# Refining a minibinder against a cobalamin-binding protein

The surface covered by the binder was a mostly helical face of a cobalamin-binding protein, where aromatic and aliphatic side chains lay between clusters of charged residues. The binder, a 65-residue miniprotein, met it mainly through its second and third helices.

Target sequence: MVVQSRSLLVKQVLTDLESRFPAVRGYDATKRERTAEDLVHILGFLATALYLDDAEVFTGFLEWTADVLDARGVPVGSLVTGLEILAEQLHDFPRALGFVREGAAGLRGRSGTVVHGTAV

Starting binder: MTEEELEKEFERLYEEIIEDFNENNDGIVFLSERSKKYLRKIFKKHPDPDLLKKLIIAYLKFKLR

Folding the sequences together gives this model.
Amino acid sequence: MVVQSRSLLVKQVLTDLESRFPAVRGYDATKRERTAEDLVHILGFLATALYLDDAEVFTGFLEWTADVLDARGVPVGSLVTGLEILAEQLHDFPRALGFVREGAAGLRGRSGTVVHGTAV
Amino acid sequence: MTEEELEKEFERLYEEIIEDFNENNDGIVFLSERSKKYLRKIFKKHPDPDLLKKLIIAYLKFKLR
């Protein structure tokens, strides 16, 4: 029995996100803490969804998260990238990986905050 | 519980939790209809008031940040 700390996974994802995105690497302490808190919430919903065996618990929260990011002018693509990074950490956990991929796919299907492609 | 009873219980719990949260915070925060629809669907599948409360509070706190 190992109850792996969500804090460890959060630290791993945040470190990887920082390595890939200079903007994240330049975050001050407040922004880093907010990012970590967001990851904790996302992982909490993932864990709840896995416990209930109901991906919608997770994907519903992701849609809400995307709505909040849109309202703040933050590209939803940053959330999708974060989920892709998380998926890389979950290759040995197929149920969790499946839920994360489902969430990312749902977000990719949204019309973004930028009108593009559809007018061309 | 019947689906009708679940709907009534969801609405009751939702309003109670939102009102309590707003009384304890400096605001008039509420969730979008899309979010409420997701939470209603979840409650119908998992009719656990404590789970619903935790989900709603997490949604609201995320919006406040």
């Amino acid at each position: 029995m190992v109850v792996q700390s969500r804090s460890l996974l959060v630290k791993q994802v945040l470190t990887d996100l920082e390595s890939r995105f200079p903007a994240v690497r330049g975050y001050d302490a407040t922004k880093r803490e907010r990012t970590a808190e967001d990851l904790v919430h996302i992982l909490g919903f993932l864990a709840t969804a896995l416990y209930l065996d109901d991906a919608e618990v997770f994907t519903g929260f992701l849609e809400w998260t995307a709505d909040v990011l849109d309202a703040r002018g933050v590209p939803v693509g940053s959330l999708v990238t974060g989920l892709e990074i998380l998926a890389e950490q979950l290759h040995d956990f197929p149920r969790a990986l499946g839920f994360v991929r489902e969430g990312a796919a749902g977000l990719r299907g949204r019309s973004g905050t930028v009108v593009h492609g559809t007018a061309v | 519980m019947t689906e009708e009873e679940l709907e009534k219980e969801f609405e009751r719990l939702y309003e109670e939790i939102i009102e309590d949260f707003n009384e304890n915070n400096d605001g008039i925060v509420f969730l979008s209809e899309r979010s409420k629809k997701y939470l209603r669907k979840i409650f119908k599948k998992h009719p656990d008031p404590d789970l619903l409360k935790k989900l709603i509070i997490a949604y609201l706190k995320f919006k406040l940040r």

All structures and binding effects described here were computed, and none was measured. Each round applied a pair of substitutions to the incumbent, the best design up to that point. Substitutions always refer to the binder.

## Round 1: Lys63→His and Arg65→Val

The Lys63→His, Arg65→Val variant was predicted to perform worse than the starting design, which remained the incumbent. The binder's terminal Arg65 had formed salt bridges with target Glu37 and Asp38, whereas valine only grazed target Arg72. His63, in helix 3, left target Trp64 and hydrogen-bonded to Glu37, which apparently did not make up for the lost charge pairing.

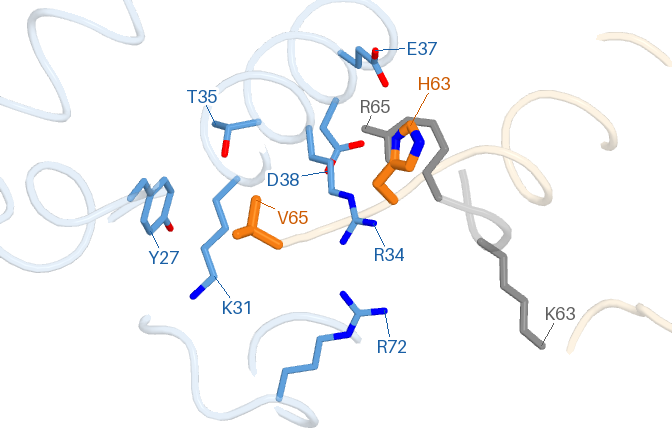
Lys63→His and Arg65→Val near target Arg34, Glu37, Asp38 and Arg72, with the old binder laid onto the new pose, old side chains gray, new ones orange and target residues blue. The close-ups each come from a single predicted structure, whose polar contacts are dashed; only those that persist from model to model count as bonds in the text.

## Round 2: Ser35→Val and Leu51→Val

Ser35→Val with Leu51→Val boosted predicted affinity, and this variant became the incumbent. In helix 2, Ser35 had only brushed target Trp64, but valine rested against it. In helix 3, Val51 settled against target Tyr51 and Leu52, where leucine had made only glancing contact. Both changes added nonpolar packing, so either could have supplied the gain.

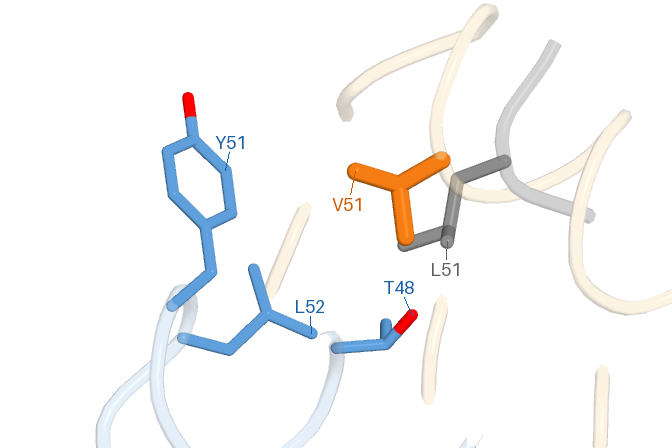
Leu51→Val beside target Thr48, Tyr51 and Leu52.

## Round 3: Val35→Ile and Leu55→Asp

The Val35→Ile, Leu55→Asp variant was modelled as a far weaker binder and was discarded. Ile35 still met target Trp64, and Asp55, in helix 3, still lay against target Phe45. Pressing a carboxylate onto an aromatic face costs it water without offering a countercharge, which made the aspartate the likelier culprit.

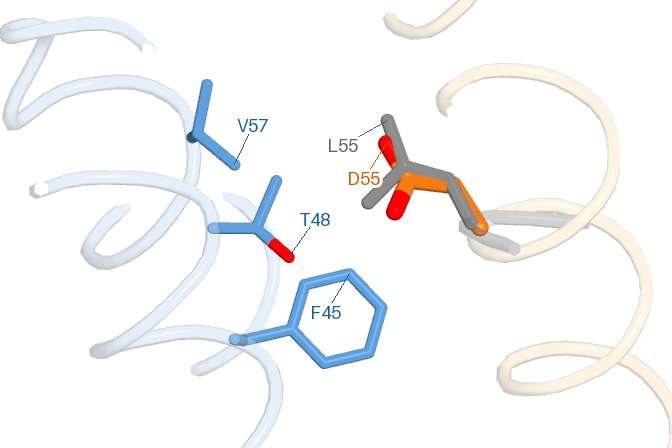
Leu55→Asp among target Phe45, Thr48 and Val57.

## Round 4: Phe62→Tyr and Arg65→Asn

Phe62→Tyr and Arg65→Asn together lowered computed affinity, so the incumbent stayed. Tyr62 kept most of the phenylalanine's contacts, including target His41, Phe61 and Trp64, though it lost Val68. The short, neutral Asn65 gave up the salt bridges to target Glu37 and Asp38, echoing round 1.

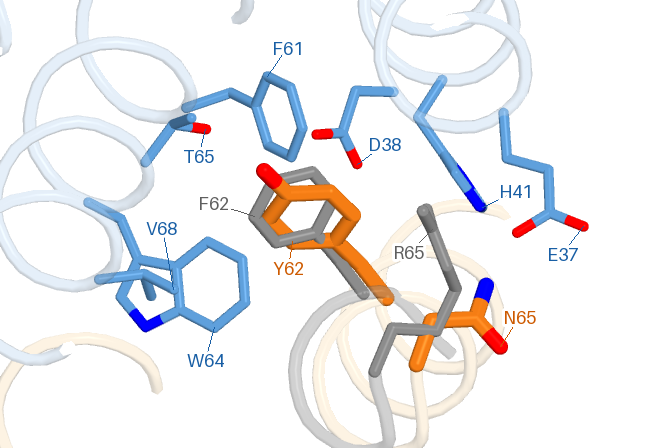
Phe62→Tyr and Arg65→Asn with target Glu37, Asp38, His41, Phe61, Trp64 and Val68.

## Round 5: His46→Ser and Tyr59→Arg

After His46→Ser and Tyr59→Arg, predicted binding was far weaker, and neither was kept. The variant could not be placed reliably on the target, so only the old contacts offered clues. His46, in the loop between helices 2 and 3, had touched target Leu52 and hydrogen-bonded to Asp54. Tyr59, in helix 3, had nestled among target Phe45, Phe61 and Trp64, plausibly a poor home for a positive charge.

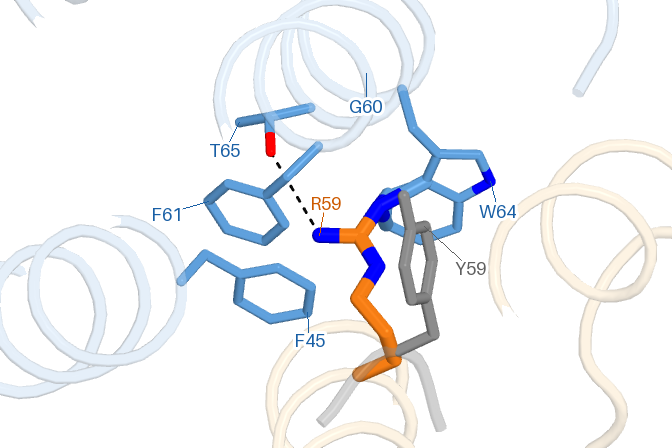
Tyr59→Arg with target Phe45, Phe61 and Trp64.

## Round 6: Tyr38→Phe and Lys41→Arg

With Tyr38→Phe and Lys41→Arg, both in helix 2, the design was predicted to outperform the incumbent, and it took over. Phe38 still lay over target Glu56 and Gly60 but gave up tyrosine's hydrogen bonds to the backbone of Glu56 and Val57. Arg41 preserved lysine's salt bridge to Glu56. Elsewhere, binder Tyr59 regained a hydrogen bond to the backbone of target Phe61, though the contacts did not clearly explain the gain.

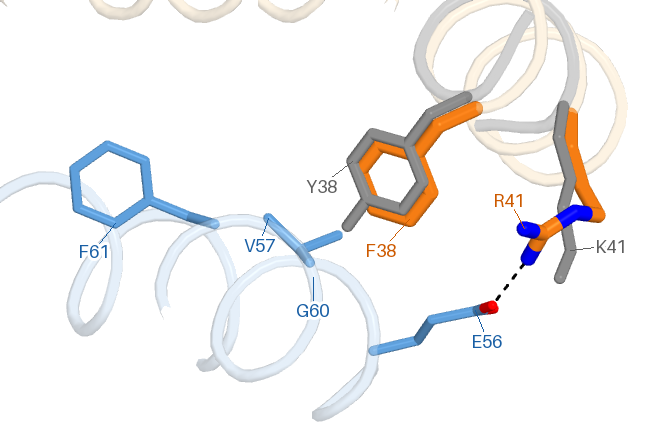
Tyr38→Phe and Lys41→Arg facing target Glu56, Val57, Gly60 and Phe61.

## Round 7: Ser32→Ile and Lys45→Asn

Ser32→Ile with Lys45→Asn severely compromised predicted affinity, and the pair was dropped. No dependable binding mode emerged. Ser32, in a loop, had made no steady contact with the target, while Lys45, in helix 2, had formed salt bridges with target Asp54 and Glu56. Removing that charge was the more obvious explanation, although isoleucine might also have disturbed the loop.

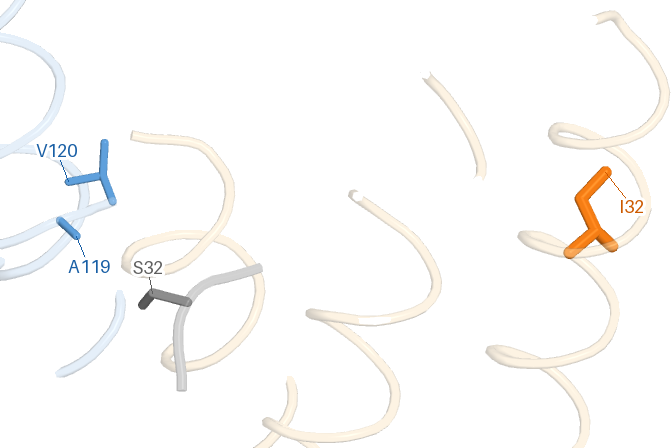
Ser32→Ile near target Ala119 and Val120, with the variant laid onto the earlier design's pose.

## Round 8: His46→Ile and Asp48→Ile

The His46→Ile, Asp48→Ile variant was expected to bind far more weakly, leaving the incumbent in place. Its position on the target was also uncertain. Isoleucine could not reproduce the hydrogen bond from His46 to target Asp54. Asp48 had only skimmed target Tyr51, but aspartate just before a helix often stabilizes its first turn, so the binder's own shape may have suffered too.

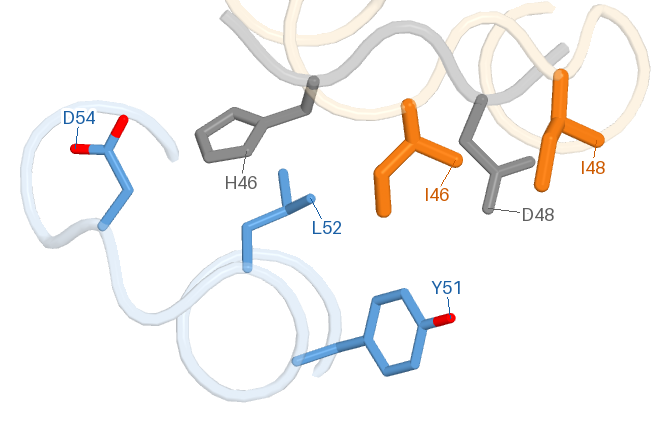
His46→Ile and Asp48→Ile beside target Tyr51, Leu52 and Asp54.

## Round 9: Phe38→Tyr and Pro49→Ala

Combining Phe38→Tyr with Pro49→Ala reduced modelled affinity, and neither was carried forward. Tyr38 recovered its hydrogen bonds to the backbone of target Glu56 and Val57 but no longer rested on Glu56. Position 49, at the start of helix 3, made no steady target contact as either residue. Read alongside round 6, this suggested that phenylalanine suited position 38 despite making no such bonds, though losing the proline could also have mattered.

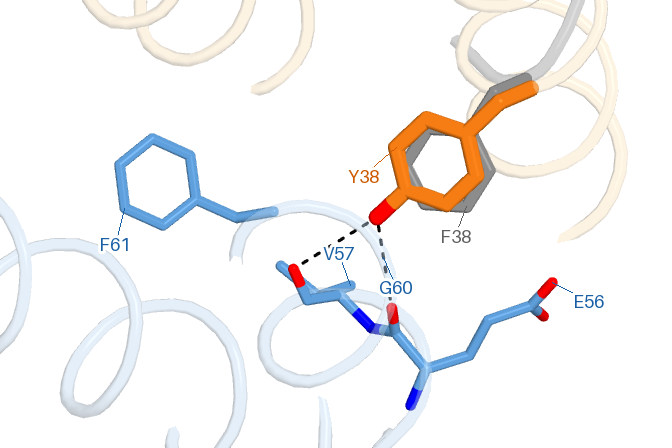
Phe38→Tyr over target Glu56, Val57, Gly60 and Phe61.

## Round 10: Arg34→His and Arg41→His

Predicted binding after Arg34→His and Arg41→His was about the same, so the incumbent was retained. In helix 2, His34 lost the salt bridge to target Asp67 and found no replacement. Binder His41 exchanged the salt bridge to target Glu56 for a hydrogen bond. These ion pairs seemed dispensable, as solvent-exposed ones often are.

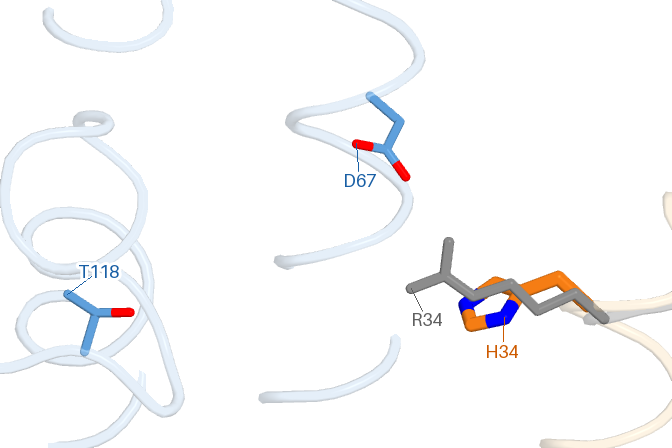
Arg34→His near target Asp67 and Thr118.

## Round 11: Lys45→Glu and Asp48→Tyr

The Lys45→Glu, Asp48→Tyr variant performed far worse than the incumbent in the prediction and was set aside. Glu45 lost the salt bridges to target Asp54 and Glu56 and put a negative charge next to Asp54. Tyr48 gained contact with target Leu52. Repulsion was the natural reading, consistent with round 7, although Asp48 had also been replaced in the large decline of round 8.

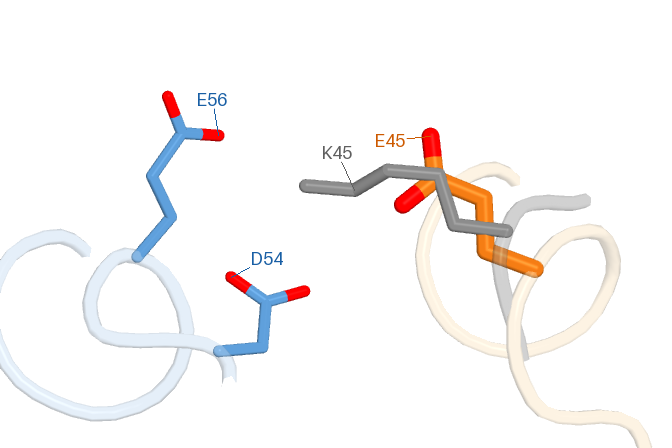
Lys45→Glu opposite target Asp54 and Glu56.

## Round 12: Arg41→Asn and Tyr59→Glu

Arg41→Asn with Tyr59→Glu left predicted affinity essentially intact, and the incumbent stood. Asn41 lost touch with target Glu56. Glu59 gave up target Phe45 but stayed against Phe61 and hydrogen-bonded to target His41 and Trp64. Binder Phe38 and Ile42 also gained contact with target Phe61. Unlike Asp55 in round 3, this carboxylate found polar partners, which may explain why it was tolerated among aromatic rings.

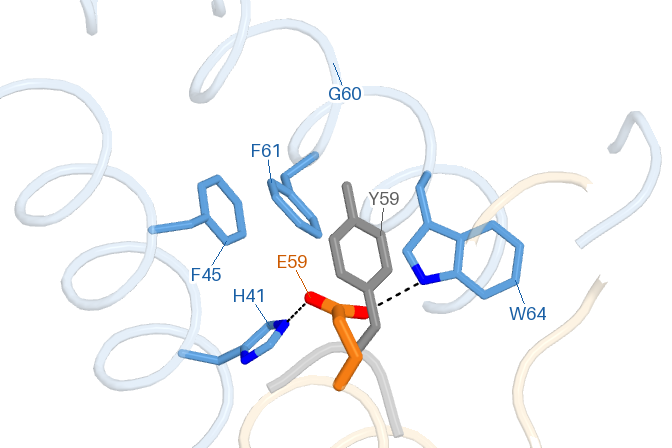
Tyr59→Glu among target His41, Phe45, Phe61 and Trp64.

## Round 13: Val35→Ala and Lys63→Met

The Val35→Ala, Lys63→Met variant was computed to be the weaker binder and was not adopted. Met63 reproduced lysine's contact with target Trp64 and its backbone hydrogen bond to Arg72. Ala35, however, scarcely reached Trp64, much like the original serine. Thinner packing on that ring was a plausible cause, though the lysine's charge had gone as well.

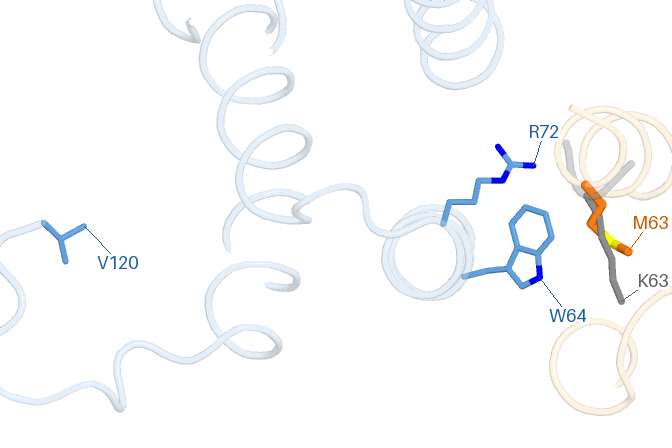
Lys63→Met near target Trp64, Arg72 and Val120.

## Round 14: Phe62→Asn and Arg65→Phe

Phe62→Asn and Arg65→Phe lowered predicted affinity, so both were discarded. Phe62 had spanned target Asp38, His41, Trp64, Thr65 and Val68, whereas the smaller, polar asparagine reached only Phe61 and Trp64. Binder Phe65 kept a backbone hydrogen bond to target Arg72 but could not pair with Glu37 or Asp38. Either loss could have accounted for the decline.

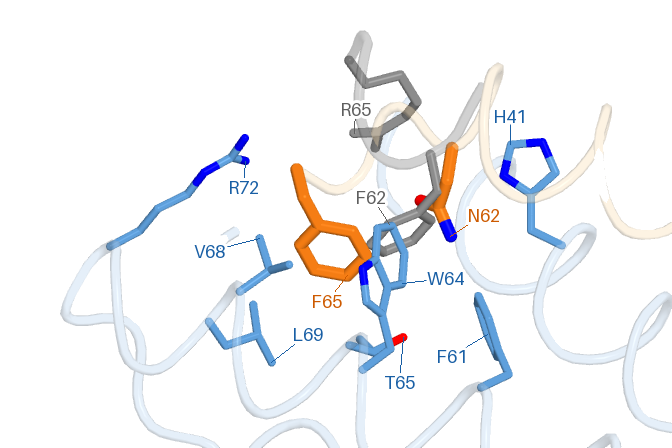
Phe62→Asn and Arg65→Phe with target His41, Phe61, Trp64, Val68 and Arg72.

## Round 15: Leu55→Ile and Ala58→Gly

After Leu55→Ile and Ala58→Gly, modelled binding was stronger, and the variant became the incumbent. Ile55 met target Phe45 and Thr48 just as leucine had. Gly58, also in helix 3, lost alanine's packing against Phe45 and only lightly touched that residue, His41 and Phe61 of the target. Removing a methyl group may have let the helix sit more comfortably, but the contacts did not account for the improvement.

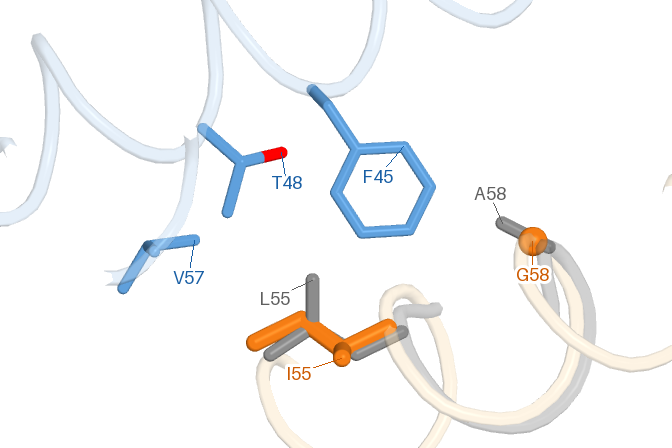
Leu55→Ile and Ala58→Gly beside target Phe45, Thr48 and Val57.

## Round 16: Val35→Met and Tyr59→Arg

The Val35→Met, Tyr59→Arg variant was predicted to fall far short of the incumbent and was dropped. Met35 still touched target Trp64. Arg59 lay among target Phe45, Phe61 and Trp64 but lost the hydrogen bond to the Phe61 backbone. Arginine here had also accompanied the large decline in round 5, suggesting that this site resisted a long cation even though it had accepted glutamate.

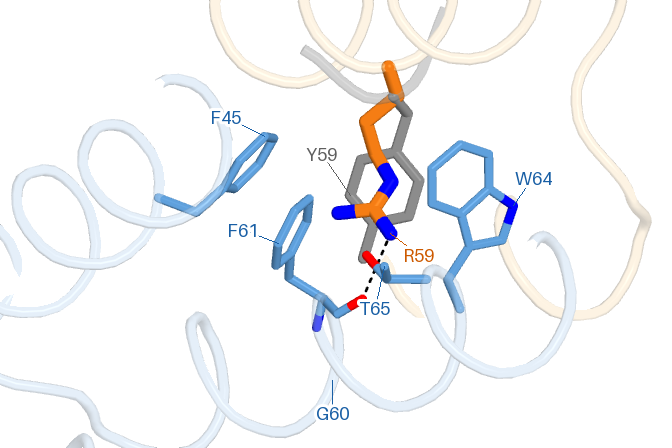
Tyr59→Arg amid target Phe45, Gly60, Phe61 and Trp64.

## Round 17: Val35→Thr and Arg65→Lys

Val35→Thr with Arg65→Lys spared predicted affinity without improving it, so the incumbent remained. Threonine, shaped much like valine, maintained the contact with target Trp64. Lys65 lost target Glu37 and Arg34 but kept the salt bridge to Asp38. Every variant with a neutral residue at position 65 had fared worse, which pointed to the positive charge as the useful feature.

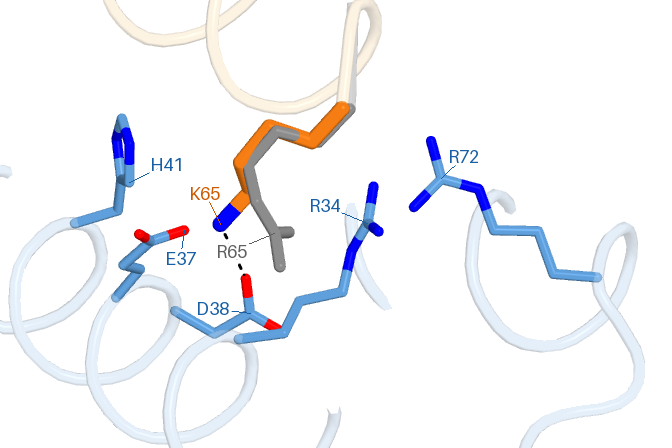
Arg65→Lys near target Arg34, Glu37, Asp38 and Arg72.

## Round 18: Val51→Glu and Tyr59→Phe

The Val51→Glu, Tyr59→Phe variant was expected to be the weaker binder and was not kept. Glu51 still touched target Tyr51 and Leu52, but brought a charge to a largely nonpolar patch. Phe59 retained the aromatic contacts while losing the hydrogen bond to the backbone of target Phe61. The cost could have come from either change.

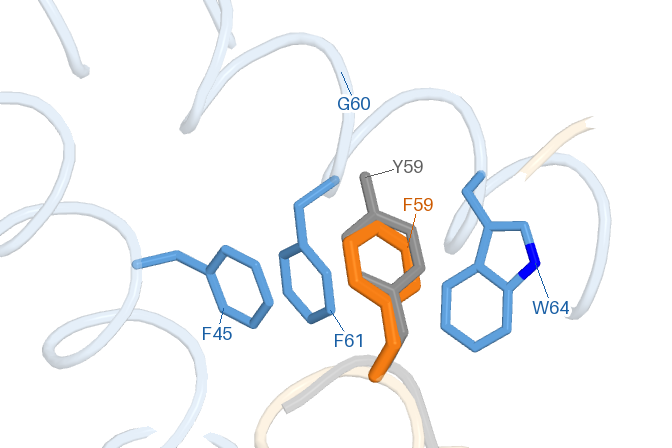
Tyr59→Phe with target Phe45, Phe61 and Trp64.

## Round 19: Ile55→Leu and Phe62→Tyr

Ile55→Leu and Phe62→Tyr kept computed affinity about level, and the incumbent held. Leu55 contacted target Phe45 and Thr48 as isoleucine had. Tyr62 preserved most of the ring's contacts, losing target Phe61 and the backbone hydrogen bond to Arg72. This tolerance hinted that Asn65 had caused the decline in round 4, and that Gly58 had mattered more than Ile55 in round 15, though neither was tested alone.

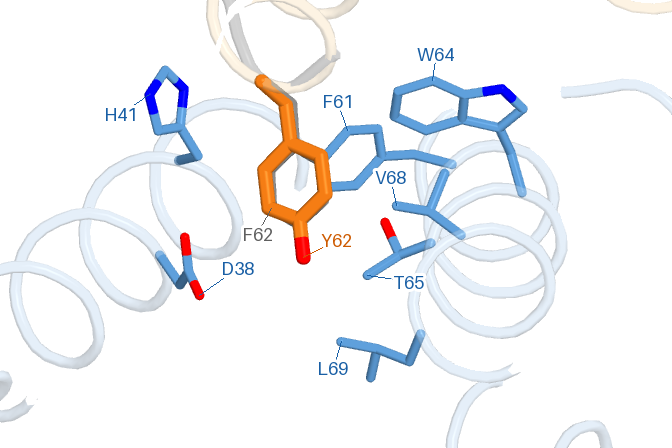
Phe62→Tyr among target Asp38, His41, Phe61, Trp64, Thr65 and Val68.

## The final design

The best design came from round 15 and carried Ser35→Val, Tyr38→Phe, Lys41→Arg, Leu51→Val, Leu55→Ile and Ala58→Gly. It was predicted to bind far better than the starting design, with a confidently modelled interface.

Final binder: MTEEELEKEFERLYEEIIEDFNENNDGIVFLSERVKKFLRRIFKKHPDPDVLKKIIIGYLKFKLR

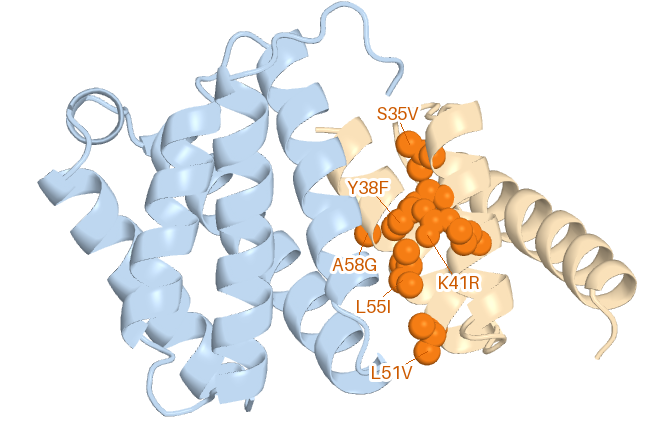
The whole final complex, with the target pale blue, the binder pale orange and side chains that differ from the start as orange spheres.

## What the predictions favored on this target

Because substitutions came in pairs, these preferences were inferences. At the center, the predictions favored covering target Phe45, Phe61 and Trp64 with close-fitting, mostly nonpolar side chains. That meant valine or the similarly shaped threonine at binder position 35, isoleucine or leucine at 55, and an aromatic ring at 62, with glycine at 58. Position 59 did well with tyrosine and tolerated glutamate, both able to hydrogen-bond there. Nearby, the best design placed Phe38 over target Gly60, and Val51 against target Tyr51 and Leu52.

At the edges, the predictions favored binder Lys45 facing target Asp54 and Glu56, binder His46 bonding to Asp54, and arginine or lysine at position 65 facing target Asp38. The salt bridges from binder positions 34 and 41 appeared optional.

The changes to avoid were acidic residues at binder positions 45, 51 and 55, arginine at 59, smaller side chains at 35 and 62, replacement of His46 or Asp48, and loss of the positive charge at 45 or 65.